Fitting a minibinder to a 4Fe-4S dicluster protein

The site on this 4Fe-4S dicluster domain-containing protein from Adlercreutzia posed a problem of mixed chemistry. A cysteine-bearing loop offered polar backbone groups, while the surface around it combined methionines and leucines with charged side chains. A binder had to cover the greasy patches while replacing the hydrogen bonds that polar groups lose when water is displaced. All structures and binding effects described here were predicted by computer, and none was measured.

Target sequence: MGKKGFHFNQSLCSGCHSCMMVCKENHHLPEGAFFRRVSSFVSENGSKPGVFHLSLACNHCMDPACVANCPVGAMYVDEEDGTVQHDDSACIGCQSCVKSCPYGAPQYRVDLNITQKCDGCYDLRAKGIEPDCVQACLMRALTFGDMEETGTNLGKVACAPESTTSPATYVDESAYAASSFRDWLM

Starting minibinder, 65 residues long and meeting the target with two helices: GEEEEKKRRKKKLKRAAIYGLINQNIQLYNLFKYKGGNLSKEDIEQIIKMIKTIKELLKKILKYD

Co-folded model of the target and the binder:
């Protein structure tokens, strides 16, 4: 019953990027490395053009490709909360998880010769503290908590990759997230 | 200890809020530049969200002095 995951509401997100920066700083990520990334899009459906955003990190999938493809068991599903975790000490740096994840969540750390990714801020949550990205999201677009077994839709969200990994992320899509849109490059 | 870790976390949240403030202002400028004067009701709602975010970020930054 304890499957944890993210809920993201596109109608509330303003695209400020605080969530990705606090995550980067808390995990001591070098320049160019991000566990959480915000993508921004502009609608091409002319009668209602608008900007919308998607904040994603590891989606702690119920059928994780990274676990299935890890030859040494460094990727695993936590028995208590269902999040996908990585044991840095077991990792051999083969990058199979990087290549297999449809969301690009695992990041190969050249400086450490291992892969790392979002861990749902497991240690903070053990202390009763919300993940850093949730704390940083002042518009409350991003939350973390219990997921219903059927309560994920990320694999069907237009601005996200299609997948069969059953990601534990639910997205309330923006009205601007019509099927016709492009990256918002400013 | 725990107090030192808590201080480091608050400092990290302050820096993230400063980054968010700068980035949100840039995005707001670009939205107006892209749209000109052709703002829909939905665009106005997005602008209001951006302004509210800027206000909350400023409050947070000042709180972490």
């Amino acid at each position: 019953m304890g499957k944890k995951g993210f809920h993201f509401n596109q109608s509330l997100c303003s695209g400020c990027h605080s969530c990705m920066m606090v995550c980067k700083e808390n995990h001591h990520l070098p320049e160019g490395a991000f566990f959480r990334r915000v993508s921004s899009f502009v609608s091409e459906n002319g009668s209602k053009p608008g900007v919308f955003h998607l904040s994603l990190a590891c989606n702690h999938c119920m059928d994780p490709a990274c676990v299935a493809n890890c030859p040494v068991g460094a990727m695993y599903v936590d028995e208590e909360d269902g999040t996908v975790q990585h044991d840095d000490s077991a990792c051999i740096g083969c990058q199979s998880c990087v290549k297999s994840c449809p969301y690009g969540a695992p990041q190969y750390r050249v400086d450490l010769n291992i892969t790392q990714k979002c861990d749902g801020c497991y240690d903070l949550r053990a202390k009763g503290i919300e993940p850093d990205c949730v704390q940083a999201c002042l518009m409350r677009a991003l939350t973390f908590g219990d997921m219903e077994e059927t309560g994920t839709n990320l694999g069907k969200v237009a601005c996200a990759p299609e997948s069969t990994t059953s990601p534990a992320t639910y997205v309330d899509e923006s009205a601007y997230a019509a099927s016709s849109f492009r990256d918002w490059l400013m | 200890g725990e107090e030192e870790e808590k201080k480091r976390r608050k400092k990290k949240l302050k820096r993230a809020a400063i980054y968010g403030l700068i980035n949100q202002n840039i995005q707001l400028y670009n939205l107006f530049k892209y749209k000109g004067g052709n703002l829909s009701k939905e665009d106005i709602e997005q602008i209001i969200k951006m302004i509210k975010t800027i206000k909350e970020l400023l409050k947070k930054i000042l709180k972490y002095d």

The first round tried K35Q in binder helix 1, and predicted affinity was about the same. The lysine had only grazed target P49, whereas glutamine rested against it. Elsewhere, binder N30 gained contact with target W184 and binder K52 lost contact with target M139, so small effects may have cancelled. The starting design remained the running best.

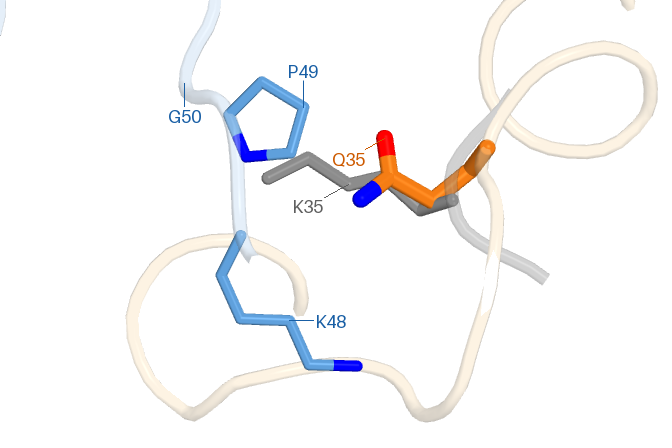
K35Q beside target K48, P49 and G50, with the old side chain gray, the new one orange and target residues blue. These views use one predicted model apiece and draw its polar contacts as dashes; some don't hold up in repeat predictions, and the text doesn't count them.

R9F, also in helix 1, gave a predicted loss and was dropped. The arginine had made marginal contact with target L124, and the variant could not be placed reliably. A rigid aromatic ring may have suited this partly polar surface poorly.

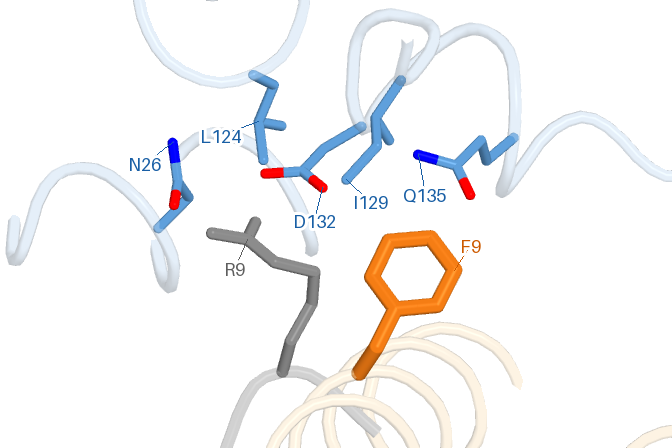
R9F with target N26, L124, I129, D132 and Q135.

With Y19K, the design was predicted to bind more weakly. This helix 1 tyrosine had lain against target H17 and M21, while the lysine variant had no dependable binding geometry. A flexible, charged chain was probably a poor substitute for a broad ring over histidine and methionine. Tyrosine stayed.

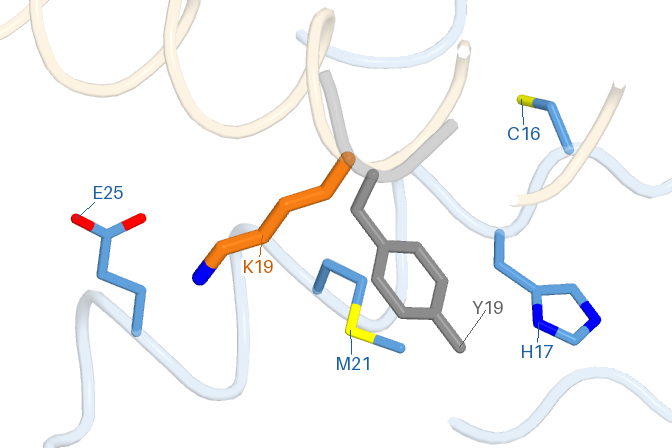
Y19K with target C16, H17, M21 and E25.

A16M, a turn away, ranked lower and was set aside. Alanine had nestled against target M21 and V22, close enough for its backbone to hydrogen-bond to target S18. The mutant's placement was uncertain, but such a close approach likely left little room for methionine.

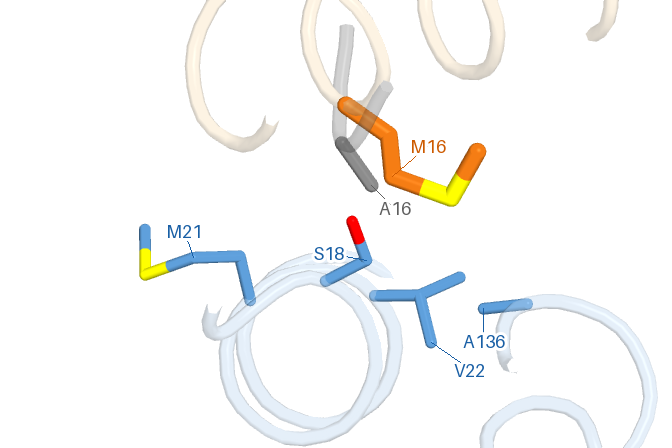
A16M with target S18, M21, V22 and A136.

Predicted affinity was lower with N23L, which was discarded. From helix 1, asparagine had hydrogen-bonded to target H17 and to the backbone of target G15 and C16. Leucine is similar in size, but its side chain cannot form these bonds, which may explain why no convincing complex emerged.

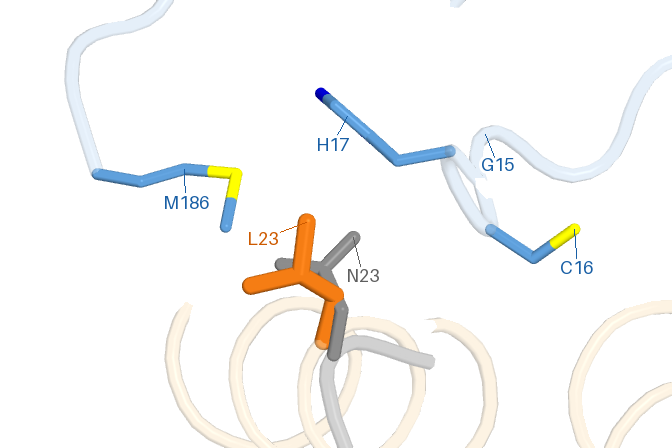
N23L with target G15, C16, H17 and M186.

M50S, in helix 2, left the ranking essentially unchanged and was not adopted. Methionine had only brushed target S14, and serine made no lasting contact. Nearby packing shifted a little, but this side chain appeared to contribute little to the interface.

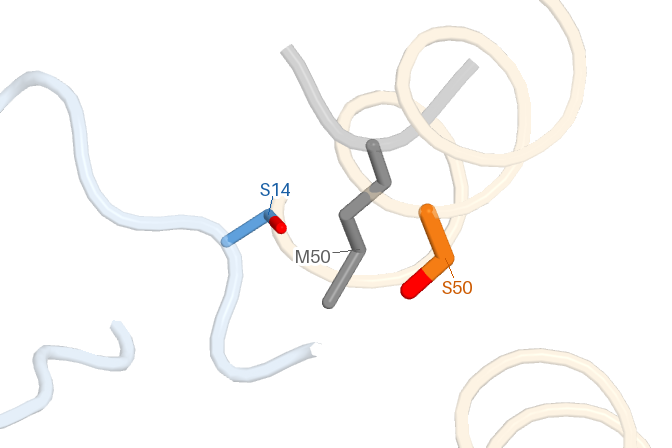
M50S with target S14.

Back in helix 1, R9L was predicted to bind about as well as the running best. Leucine traded the arginine's faint contact with target L124 for packing against target Q135. This suggested that the earlier loss with phenylalanine owed more to shape or bulk than to the missing charge. Arginine was retained.

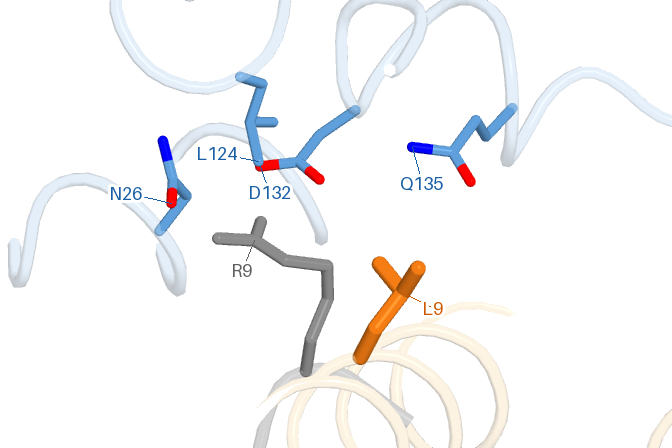
R9L with target N26, L124, D132 and Q135.

G20V brought a large predicted loss and was rejected. The glycine, in helix 1, had lightly touched target C16 and S18, and the valine variant found no trustworthy position. Glycine probably let the helix approach more closely than a branched side chain could. A residue with little contact can still matter for the space it leaves.

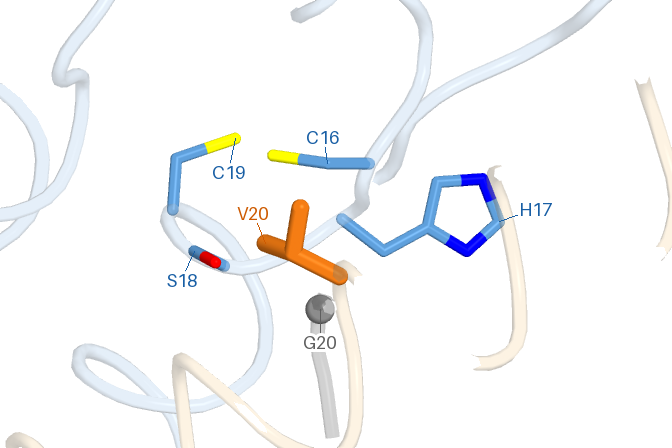
G20V laid onto the earlier design's pose, with target C16, H17, S18 and C19.

The next round made T53I in helix 2, which was predicted to bind worse. Threonine had hydrogen-bonded to target S14 and sat against target S14, C16 and M139. The new contacts could not be assigned with confidence, but losing the hydroxyl, adding bulk or both could account for the result. The starting design still stood.

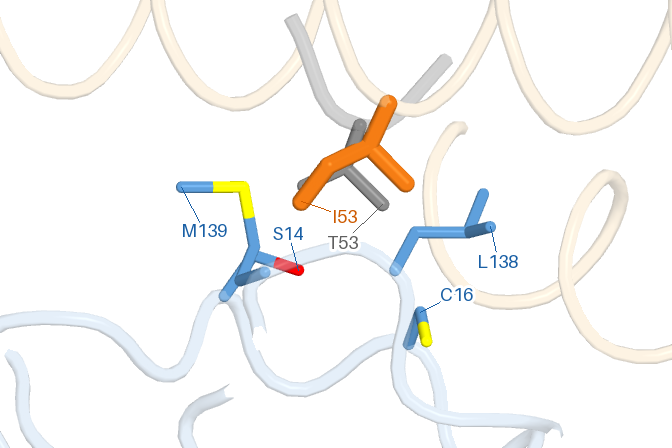
T53I with target S14, C16, L138 and M139.

At the same position, T53S produced a large predicted gain and became the running best. Serine preserved the hydrogen bond to target S14 and the contact with target M139, but no longer pressed against target S14 and C16. Binder Q46 also gained hydrogen bonds to target H53 and the backbone of target S14. Removing a methyl group while keeping the hydroxyl may have let helix 2 settle more comfortably against the loop.

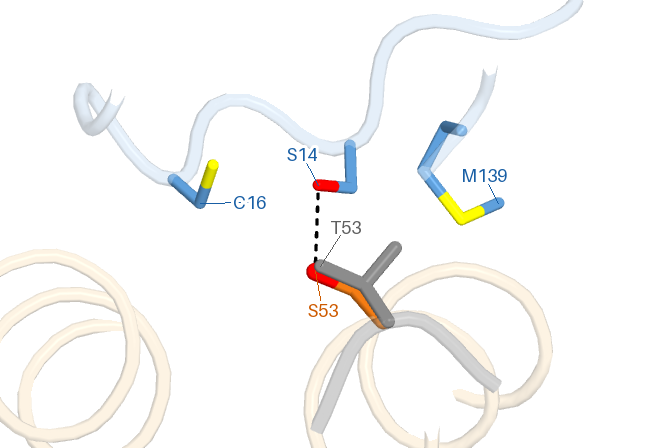
T53S with target S14, C16 and M139.

Added to that design, L13Y ranked far lower and was dropped. This helix 1 leucine had been resting on target Q135 and A136. Tyrosine contacted target V22, D132 and Q135, hydrogen-bonding to the latter two. However, binder E5 lost its salt bridge to target K127, binder Y19 left target H17, and binder Q46 lost its bond to the target S14 backbone. The larger ring may have won its local contacts by disturbing the wider fit.

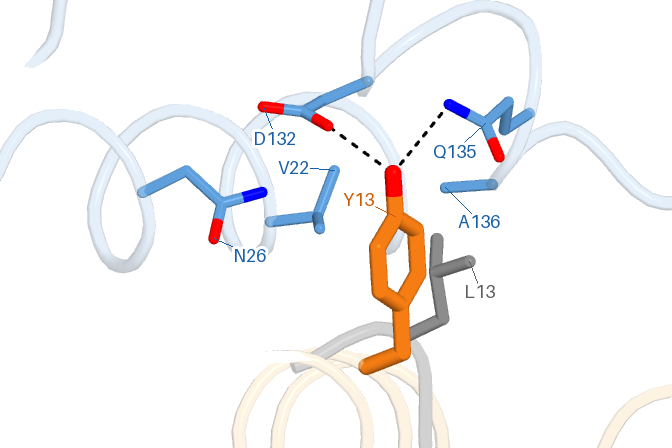
L13Y with target V22, N26, D132, Q135 and A136.

K52P made predicted affinity much lower, so lysine stayed. It had leaned on target M139, which proline scarcely reached. Despite some new packing elsewhere, binder Q24 lost its packing against target S14, binder E42 left target K48 and Y176, and binder K35 came near the like-charged target R182. Proline lacks the backbone hydrogen that a helix uses for bonding, so distortion of helix 2 was a plausible cause.

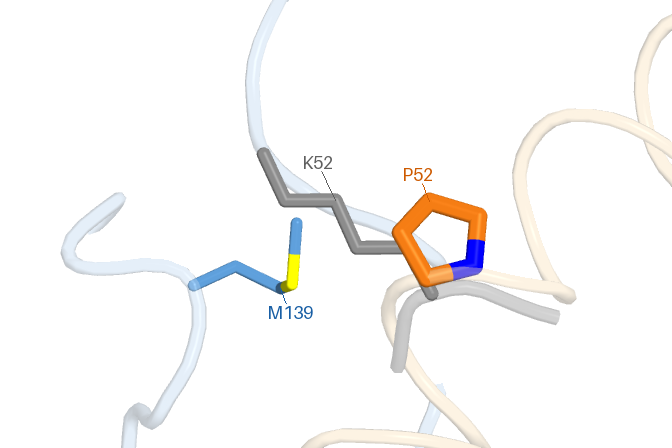
K52P with target M139.

K12L, in helix 1, was predicted to bind more tightly and joined T53S in the running best. Lysine had lain along target E25 and hydrogen-bonded to target N26. Leucine packed against both and against target V22, while binder R8 took up a hydrogen bond to target N26. Added nonpolar contact, with the asparagine still partnered, seemingly outweighed the loss of the salt bridge between binder E5 and target K127.

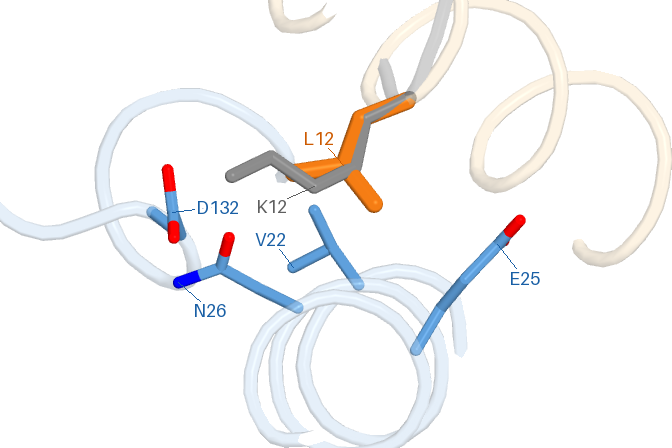
K12L with target V22, E25, N26 and D132.

The charge reversal K49E, in helix 2, was predicted to bind far more weakly and was not kept. Lysine had donated hydrogen bonds to the backbone of target S11 and C13 and touched target S14, whereas glutamate held no stable contact. Binder Q27, E45 and Q46 also lost interactions. A carboxylate cannot donate to backbone carbonyls, which probably cost the helix an anchor.

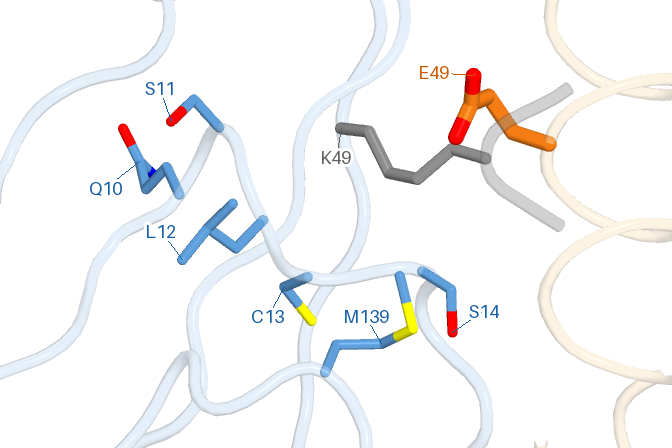
K49E with target Q10, S11, L12, C13, S14 and M139.

Farther along helix 2, K60R ranked higher and was carried forward. Arginine maintained the lysine's packing against target L138 and added a hydrogen bond to the backbone of target Q135. Its longer reach and broad guanidinium group likely made that bond possible without a change in charge.

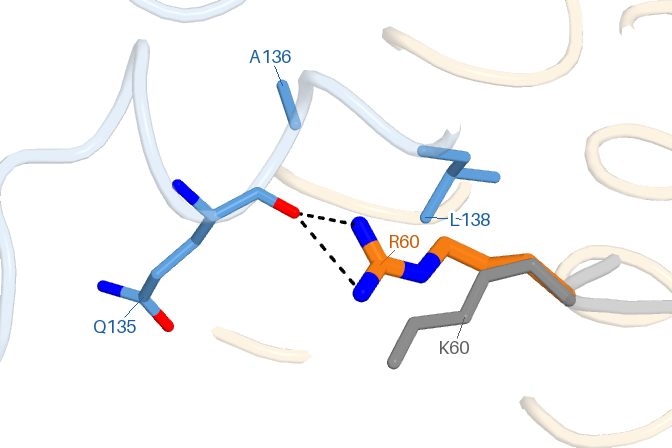
K60R with target Q135, A136 and L138.

The best design overall was K12L+T53S+K60R, with a confidently modelled interface and a predicted affinity far higher than that of the starting design.

Final sequence: GEEEEKKRRKKLLKRAAIYGLINQNIQLYNLFKYKGGNLSKEDIEQIIKMIKSIKELLKRILKYD

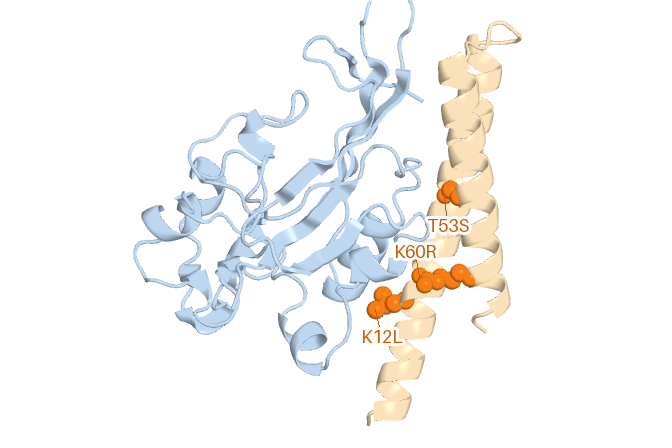
The final complex, with the target pale blue, the binder pale orange and the side chains that differ from the start shown as orange spheres.

Against this target, the predictions favored a polar center matched to the target loop from S11 to C16. Binder N23, Q24, Q27 and Q46 supplied amides to its backbone, binder K49 supplied a positively charged donor, and a small hydroxyl side chain at binder position 53 met target S14. The roles of the three glutamines rested on modelled contacts alone, since none was mutated.

Around that center, the predictions favored small residues at binder positions 16 and 20, tyrosine at 19 over target M21, leucines at 12 and 13 against the target's helices, and arginine at 60 reaching past target L138 to the backbone of target Q135. Binder positions 35 and 50 tolerated the mutations tried, and position 9 accepted leucine. The predictions disfavored extra bulk at binder positions 13, 16, 20 and 53, phenylalanine at 9, lysine at 19, a nonpolar replacement at 23, negative charge at 49 and proline at 52 within helix 2.